# Designing a minibinder for a Streptomyces thioesterase

The target is a Streptomyces thioesterase: MTRLPLFHSTVRPEWIDYNGHMSEAYYSLVFGHATDALMAETGLGPAYRESTRCSLYTVESHIRFLQDVPDAAHLAIRTRVLGAAARKAHFAHEMYVVGDPESEPAPDALPVATTELLSVHVDQRTARAAVFPDTVRHRFTELTEPPPPWVGRSIATVA

The starting minibinder is: GREIYIILFDFDDDDDDYKILSQSMQELKDEDGNPIIIYSAKIEKKGKEIYKLIIFYKGKIYIYTYN

Here is the predicted structure of the unmutated complex.
Amino acid sequence: MTRLPLFHSTVRPEWIDYNGHMSEAYYSLVFGHATDALMAETGLGPAYRESTRCSLYTVESHIRFLQDVPDAAHLAIRTRVLGAAARKAHFAHEMYVVGDPESEPAPDALPVATTELLSVHVDQRTARAAVFPDTVRHRFTELTEPPPPWVGRSIATVA
Amino acid sequence: GREIYIILFDFDDDDDDYKILSQSMQELKDEDGNPIIIYSAKIEKKGKEIYKLIIFYKGKIYIYTYN
């Protein structure tokens, strides 16, 4: 199995704005946590970052806010790897409201938000883009899938 | 629904002329307790520093670029 596990999060009261729904800022925070989970699954987790001082930095994103999210909602975030090059990765997240904290979205569920990202592997000591280790790039390649239909920005991809 | 494109800079694998100097996120609150999320990035391209500031506040997103 090469499928990524879902990232789960539950909306907290402090994420709710004056309109009674999750603030757009916290959609972005939850997506950031889903990116951390992707990094953990691809060999870019905390131990890697601590020992190498390399990390992923976001350089482009496209965020769609499709439905309001209420307080206490349970969220499942599906991550799709769309491609990788020597120094960059292209991926997306789909956010769903689910009935229980660790449930999967129904097969026909529509996401409440999406993001498409281009990130660069950066050596923090030089501030320059750095080549992914072969094991990391191989893992991204294994996870790469066709883009979903809603991907609307052309971001460079590598087979 | 709303959509937002955020482009910090146009990265090309063949371009060695820039550095990504920092990215940070700060969470603040106004006097009424409304969240303010501030994302900042500093890059250097062809010897020139570029600052990006993205602010999420009260259902709006503000994007600023400084050279």

Every structure and every effect on binding described here comes from computation, not experiment.

## 1. Positions 4 and 11

Changing the binder's isoleucine 4 to valine and phenylalanine 11 to tyrosine gives a mutant that is predicted to bind more tightly. The starting design has no reliable placement on the target, but this one settles in. Val4, on the binder's first strand, forms a backbone hydrogen bond with target Ile63 and rests against Phe65, while Tyr11, in a loop, meets the target's nonpolar Val59, Val120 and Ala129. Either change could be responsible, and both are kept in what becomes the current lead.

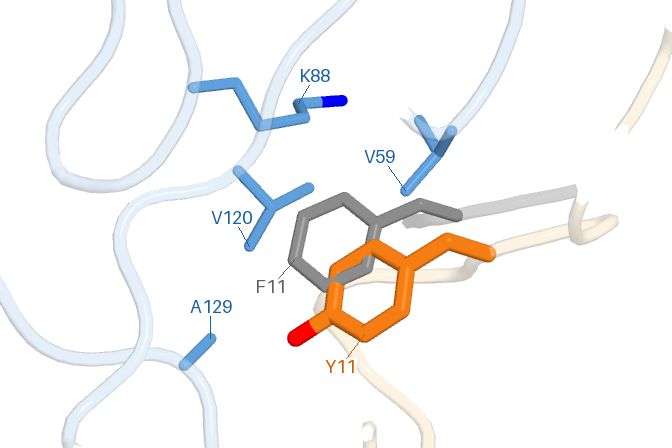
Phenylalanine 11 (gray) to tyrosine (orange), with target Val59, Lys88, Val120 and Ala129 in blue. Only one of the repeated predictions is pictured each time, with dashes for its possible hydrogen bonds; the text counts only contacts that most of the models share.

## 2. Positions 6, 39 and 61

With isoleucine 6 to methionine, tyrosine 39 to aspartate and isoleucine 61 to valine, the design is expected to be a much weaker binder. In the current lead, Ile6 pairs with the backbone of target Ser61, Tyr39 hydrogen-bonds to target Ser28, and Ile61 grazes target Glu24. The mutant cannot be placed reliably at all. Aspartate may be too short to replace tyrosine, though its effect is not isolated.

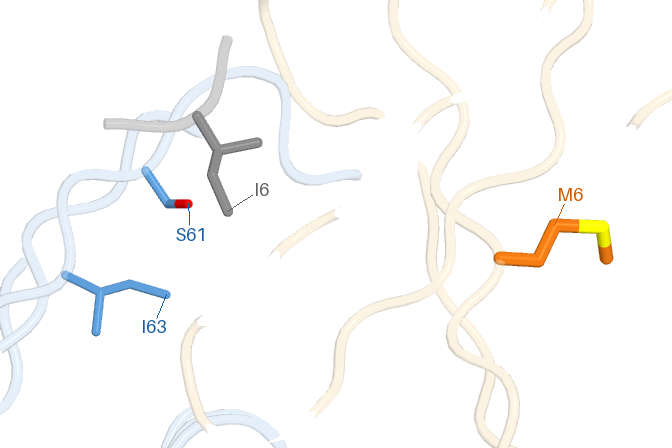
Isoleucine 6 to methionine, overlaid on the earlier pose beside target Ser61 and Ile63.

## 3. Position 21

Leucine 21 to phenylalanine outperforms the current lead in silico. Leucine hardly reaches target Ala127, whereas the larger ring lies against it, probably covering more nonpolar surface. Binder Glu3 also gains contact with target His62. The change is carried forward.

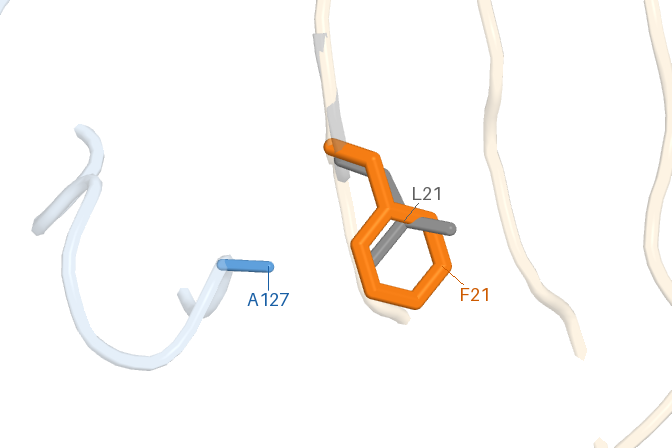
Leucine 21 to phenylalanine, beside target Ala127.

## 4. Positions 6 and 56

Isoleucine 6 to tyrosine, paired with phenylalanine 56 to tyrosine, is predicted to bind more weakly. Tyr6 keeps its backbone bond and adds contact with target Ser61 and Ile63. Tyr56 leaves target Glu24 and hydrogen-bonds to Ser28, while binder Tyr39 loses its bond to that serine, suggesting competition for one partner. Binder Glu3 and Tyr5 also lose interactions with target His62.

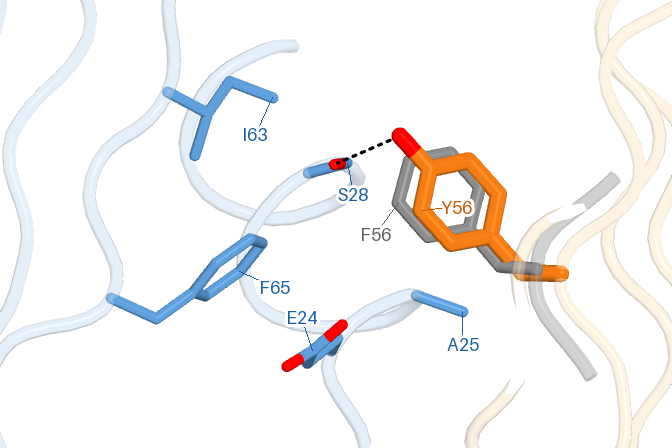
Phenylalanine 56 to tyrosine, near target Glu24, Ala25 and Ser28.

## 5. Positions 7 and 11

Changing isoleucine 7 to arginine and tyrosine 11 back to phenylalanine leaves predicted binding about the same. Arg7 adds a salt bridge to target Glu60 and a hydrogen bond to the backbone of Ser154. Phe11 touches target Lys88, Val120 and Ala129 just as tyrosine does, so the ring may matter more than the hydroxyl. Neither change is kept.

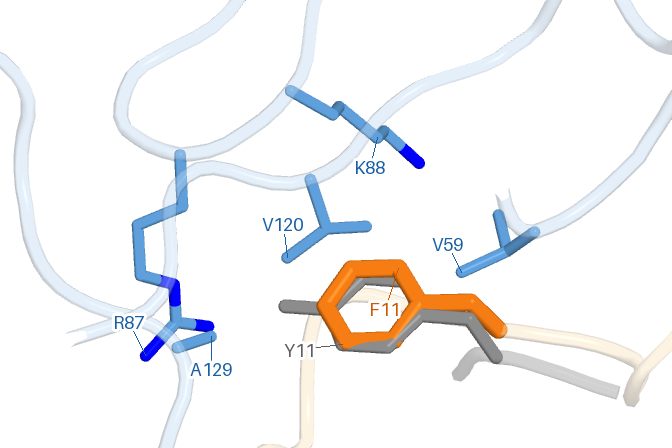
Tyrosine 11 to phenylalanine, among target Val59, Arg87, Lys88, Val120 and Ala129.

## 6. Position 43

Isoleucine 43 to tyrosine is predicted to bind far more tightly, and becomes the current lead. Neither residue, on the third strand, makes lasting contact with the target. Elsewhere, binder Leu8 gains contact with target Thr58, and binder Tyr18 engages target Arg128. Binder Lys19 no longer crowds that arginine, which may ease repulsion between positive charges. The benefit seems indirect, and the contacts do not show how position 43 produces it.

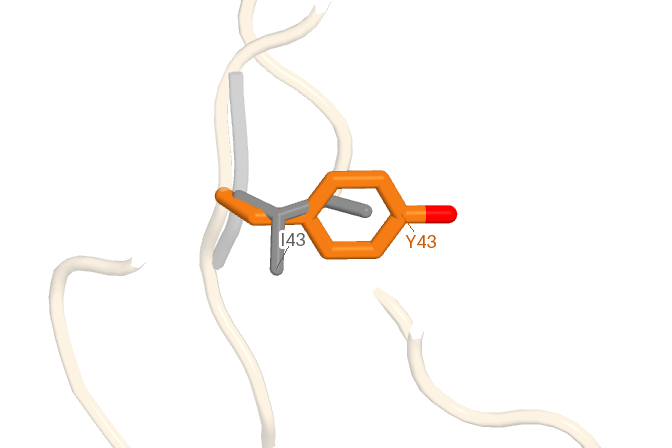
Isoleucine 43 to tyrosine, with no target residue close enough to draw.

## 7. Positions 4, 9 and 25

This mutant combines valine 4 to phenylalanine, phenylalanine 9 to leucine and methionine 25 to isoleucine, and it underperforms in silico. Positions 4 and 9 keep their backbone bonds, Phe4 reaches target Phe65, and Ile25 still touches target Leu29. The cost may lie elsewhere: binder Ile7, Leu8 and Tyr18 lose packing, and Lys19 again approaches the like charge of target Arg128.

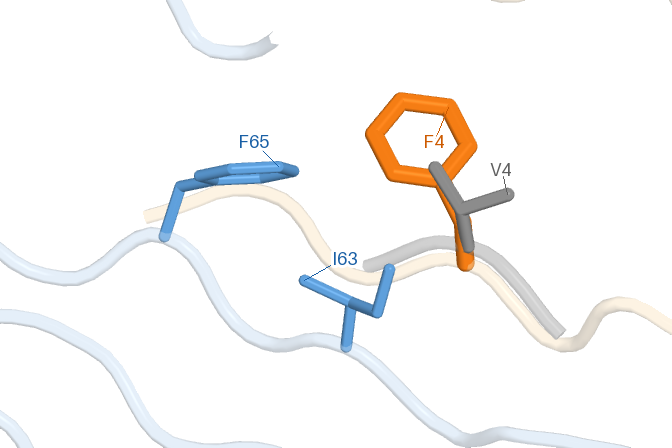
Valine 4 to phenylalanine, beside target Ile63 and Phe65.

## 8. Positions 4 and 39

A much weaker binder is expected from valine 4 to histidine plus tyrosine 39 to asparagine. His4 preserves the backbone bond to target Ile63 and touches Phe65. Asn39, however, has no stable target contact, so the hydrogen bond and packing at target Ser28 disappear. Binder Ile37 also loses target Tyr26. Asparagine's shorter reach is a plausible cause, though histidine may contribute.

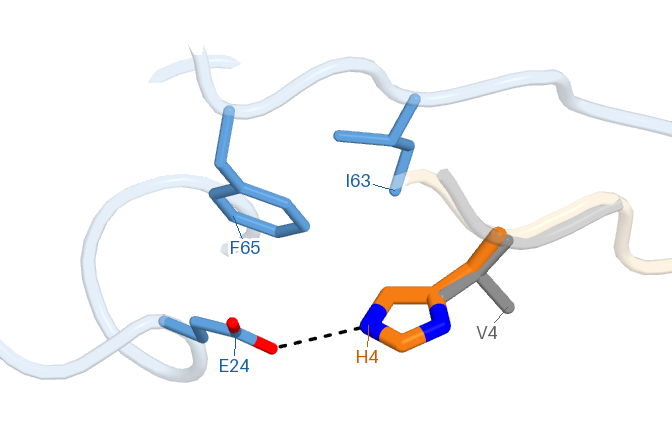
Valine 4 to histidine, near target Glu24, Ile63 and Phe65.

## 9. Positions 19 and 35

Lysine 19 to leucine with proline 35 to phenylalanine underperforms by a wide margin in silico. Both side chains gain neighbors: Leu19 adds target Arg128 to Ala127, and Phe35 adds target Glu14 to Tyr26. Yet binder Asp13 loses its salt bridge to target Lys88, and binder Tyr18 its backbone bond to target Arg128. The added bulk apparently does not repay those polar losses.

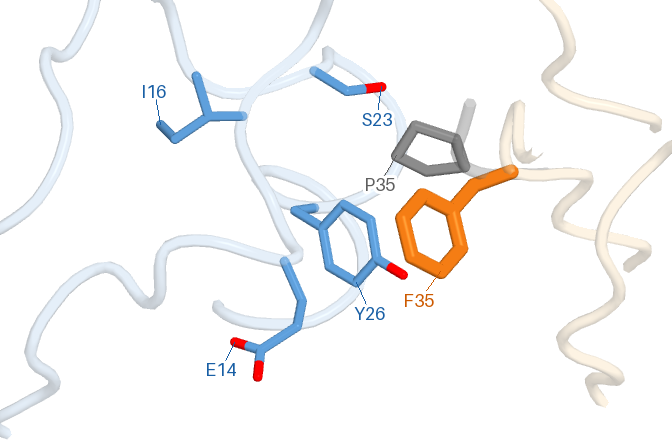
Proline 35 to phenylalanine, near target Glu14, Ile16, Ser23 and Tyr26.

## 10. Position 18

Changing tyrosine 18 to arginine is predicted to weaken binding greatly. Tyr18, in a loop, lies against target Arg128 and hydrogen-bonds with it and with the backbone of Ala129. Arg18 only brushes target Ala127 and Arg128. Putting a positive charge beside the target's arginine probably compounds the loss of those contacts.

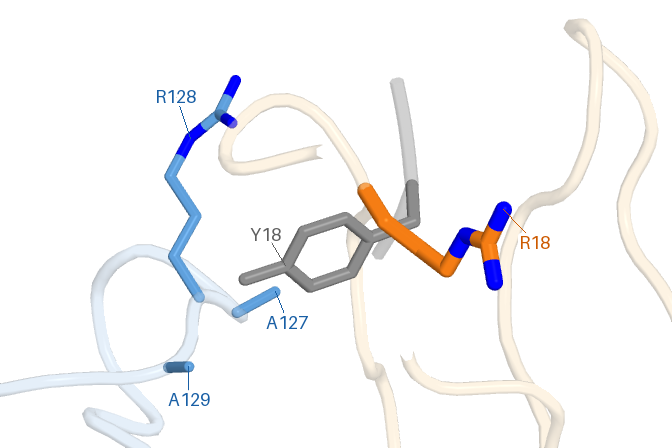
Tyrosine 18 to arginine, beside target Ala127, Arg128 and Ala129.

## 11. Position 16

Aspartate 16 to proline yields what is expected to be a weaker binder. The backbone bond from position 16 to target Arg128 survives, but binder Tyr18 loses its hold on target Arg128 and Ala129. Proline restricts the backbone and removes a negative charge, and either effect could unsettle this version of the loop.

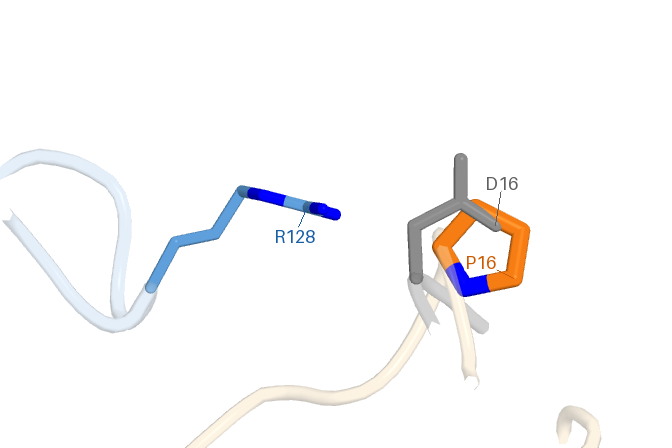
Aspartate 16 to proline, beside target Arg128.

## 12. Positions 37 and 39

Together, isoleucine 37 to threonine and tyrosine 39 to arginine are predicted to make the design bind far more weakly. Both sit on the third strand, facing a target helix. The smaller, more polar Thr37 retains target Ala25 but loses Tyr26, while Arg39 gives up target Ser28 and merely skims Thr58. A looser fit against the helix is the likely explanation.

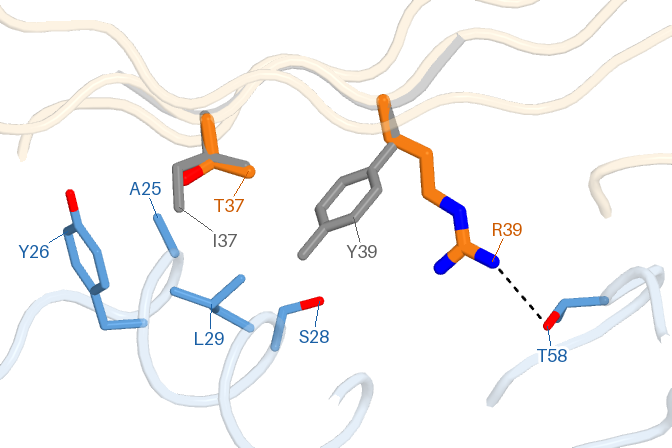
Isoleucine 37 to threonine and tyrosine 39 to arginine, near target Ala25, Tyr26, Ser28 and Thr58.

## 13. Positions 13 and 21

The mutant carrying aspartate 13 to tyrosine and phenylalanine 21 to tyrosine falls far short of the current lead in silico. Tyr21 still rests on target Ala127, but neutral Tyr13 cannot form the salt bridge to target Lys88 and finds no lasting partner. Binder Tyr18 also disengages from target Arg128 and Ala129. The lost charge pair is a reasonable suspect, although it is not tested alone.

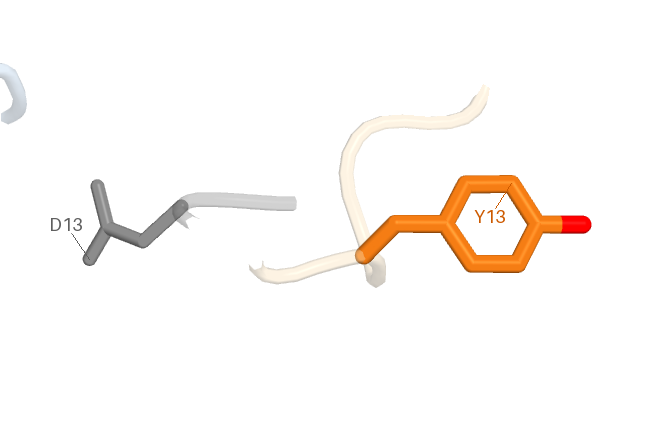
Aspartate 13 to tyrosine, with the old binder overlaid on the new pose and no target residue within drawing range.

## 14. Position 6

Weaker binding is predicted for isoleucine 6 to leucine. The backbone bond to target Ser61 remains, but binder Ile7 and Leu8 lose packing against target Glu60 and Val59, and binder Lys19 nears target Arg128. Leucine favors strands less than isoleucine does, which may shift its neighbors in this setting.

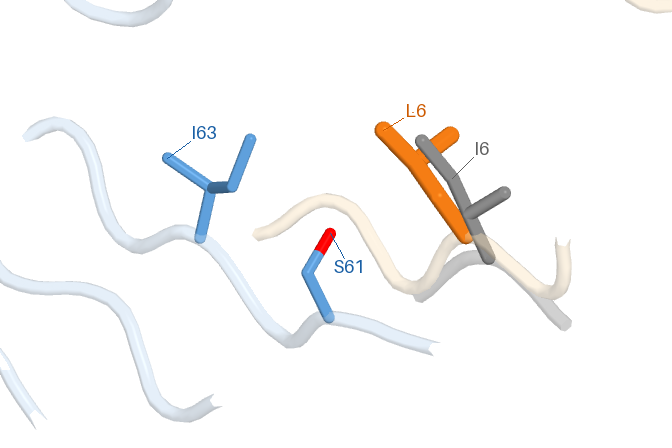
Isoleucine 6 to leucine, beside target Ser61 and Ile63.

## 15. Positions 8, 16 and 22

Leucine 8 to glutamate, aspartate 16 to alanine and serine 22 to methionine are expected to produce a far weaker binder. No dependable binding geometry emerges. In the current lead, Leu8 lies against target Thr58 and Val59, the Asp16 backbone bonds to target Arg128, and Ser22 scarcely meets target Tyr57. Burying a charge at position 8 could be costly, but the three effects cannot be separated.

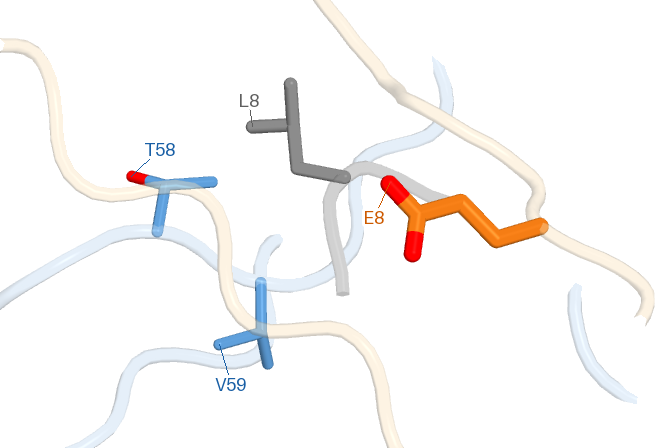
Leucine 8 to glutamate, overlaid on the earlier pose beside target Thr58 and Val59.

## 16. Position 59

Glycine 59 to asparagine performs on a par with the current lead in silico. Where the loop glycine only grazes target Glu24, asparagine leans against it and hydrogen-bonds to its backbone and to target Asp17. Such bonds may do little more than replace bonds to water. Glycine stays.

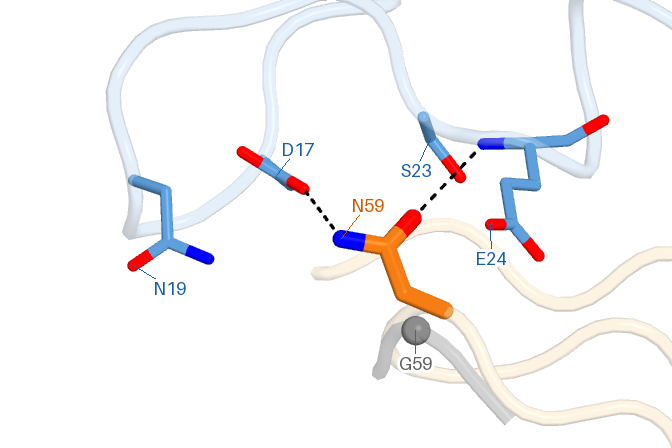
Glycine 59 to asparagine, near target Asp17, Asn19, Ser23 and Glu24.

## 17. Position 35

With proline 35 to leucine, the design is predicted to bind much more weakly. Leucine keeps contact with target Tyr26 and adds Ala25, but binder Met25 loses target Leu29, and binder Glu27 its hydrogen bond to target Tyr26. Both larger replacements tried here accompany steep predicted losses, suggesting that compact, rigid proline helps seat the sheet against the helix.

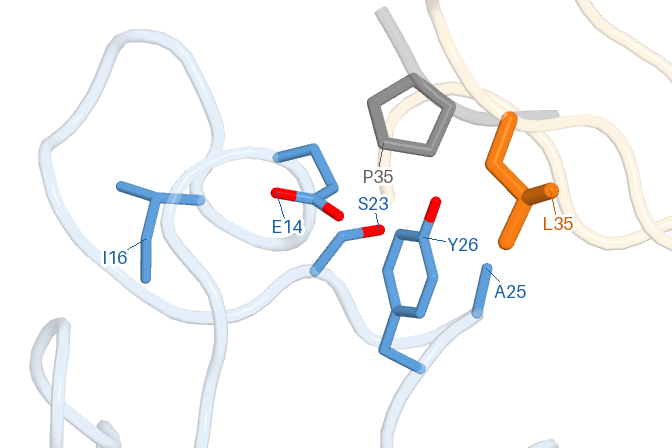
Proline 35 to leucine, near target Glu14, Ala25 and Tyr26.

## 18. Positions 6, 16 and 18

Combining isoleucine 6 to leucine, aspartate 16 to proline and tyrosine 18 to glutamine is expected to give a stronger binder, and all three changes are kept. Leu6 retains the backbone bond to target Ser61. Pro16 and Gln18 give up their predecessors' hydrogen bonds and only brush the target around Arg128. Instead, binder Asp17 forms a salt bridge with that arginine, and binder Phe9 gains target Tyr57 and Val120, although binder Ile7, Leu8 and Phe21 lose some packing.

Leu6 and Pro16 each underperform alone in silico, so their effects appear to depend on context. The loop may have found another way to hold the arginine, but Gln18 is never tried separately and cannot take sole credit.

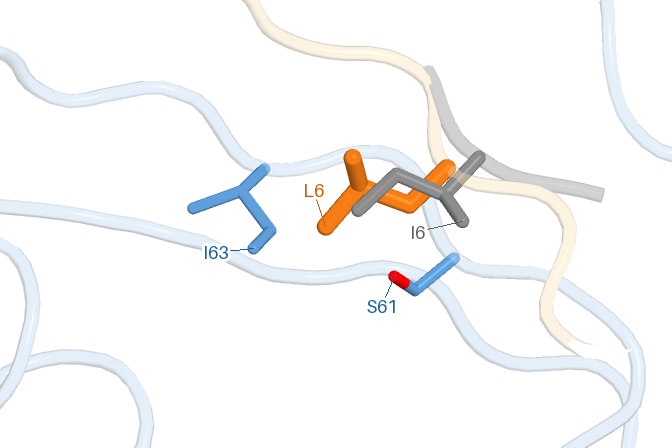
Isoleucine 6 to leucine in the triple mutant, beside target Ser61 and Ile63.

## 19. Position 7

Isoleucine 7 to arginine, now alone, makes no appreciable difference to predicted binding. Isoleucine lightly touches target Val59 and Glu60, whereas arginine lies along Glu60 and forms a salt bridge. The cost of immobilizing and dehydrating the long side chain may cancel the attraction. Isoleucine is retained.

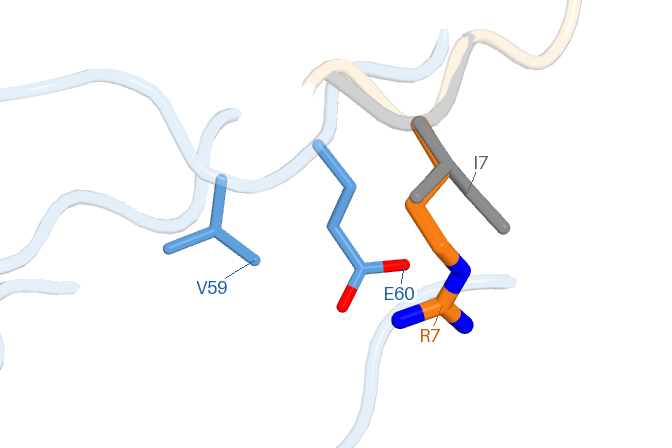
Isoleucine 7 to arginine, beside target Val59 and Glu60.

## What this target wants from a binder

Mutant 18 is the best design overall and is predicted to bind far more tightly than the start, with a confidently modelled interface. It carries Val4, Leu6, Tyr11, Pro16, Gln18, Phe21 and Tyr43.

Its sequence is: GREVYLILFDYDDDDPDQKIFSQSMQELKDEDGNPIIIYSAKYEKKGKEIYKLIIFYKGKIYIYTYN

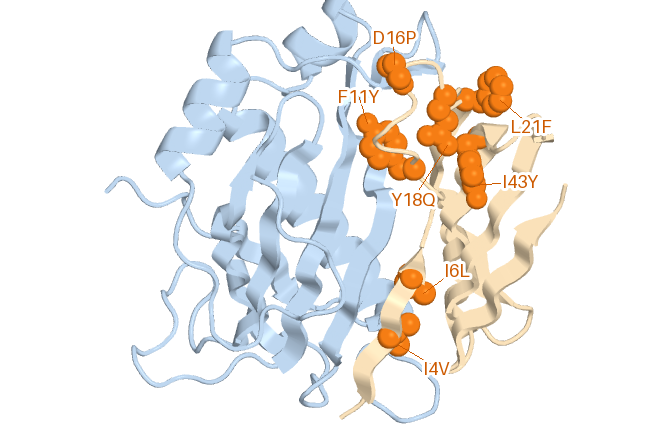
The final complex, with the target pale blue, the binder pale orange and side chains that differ from the start as orange spheres.

The predictions favor backbone pairing between binder positions 2, 4, 6, 8 and 9 and the target strand from Val59 to Phe65. Aliphatic side chains suit binder positions 4, 6 and 8, while aromatic rings at 9 and 11 cover the patch around target Val59 and Val120.

Against the target helix from Glu24 to Leu29, they favor a largely nonpolar binder face of Met25, Pro35, Ile37 and Phe56, with Tyr39 reaching target Ser28. Every mutant replacing Pro35 or Tyr39 is predicted to bind much more weakly.

In the binder loop, the modelled preference is for acidic residues, with Asp13 facing target Lys88 and Asp17 facing target Arg128, and against arginine at position 18. Phe21 and Tyr43 each help in silico when introduced, though neither has a firm target contact in the final model. The predictions give no support to adding bulk or polar contacts for their own sake, especially when established contacts elsewhere are lost.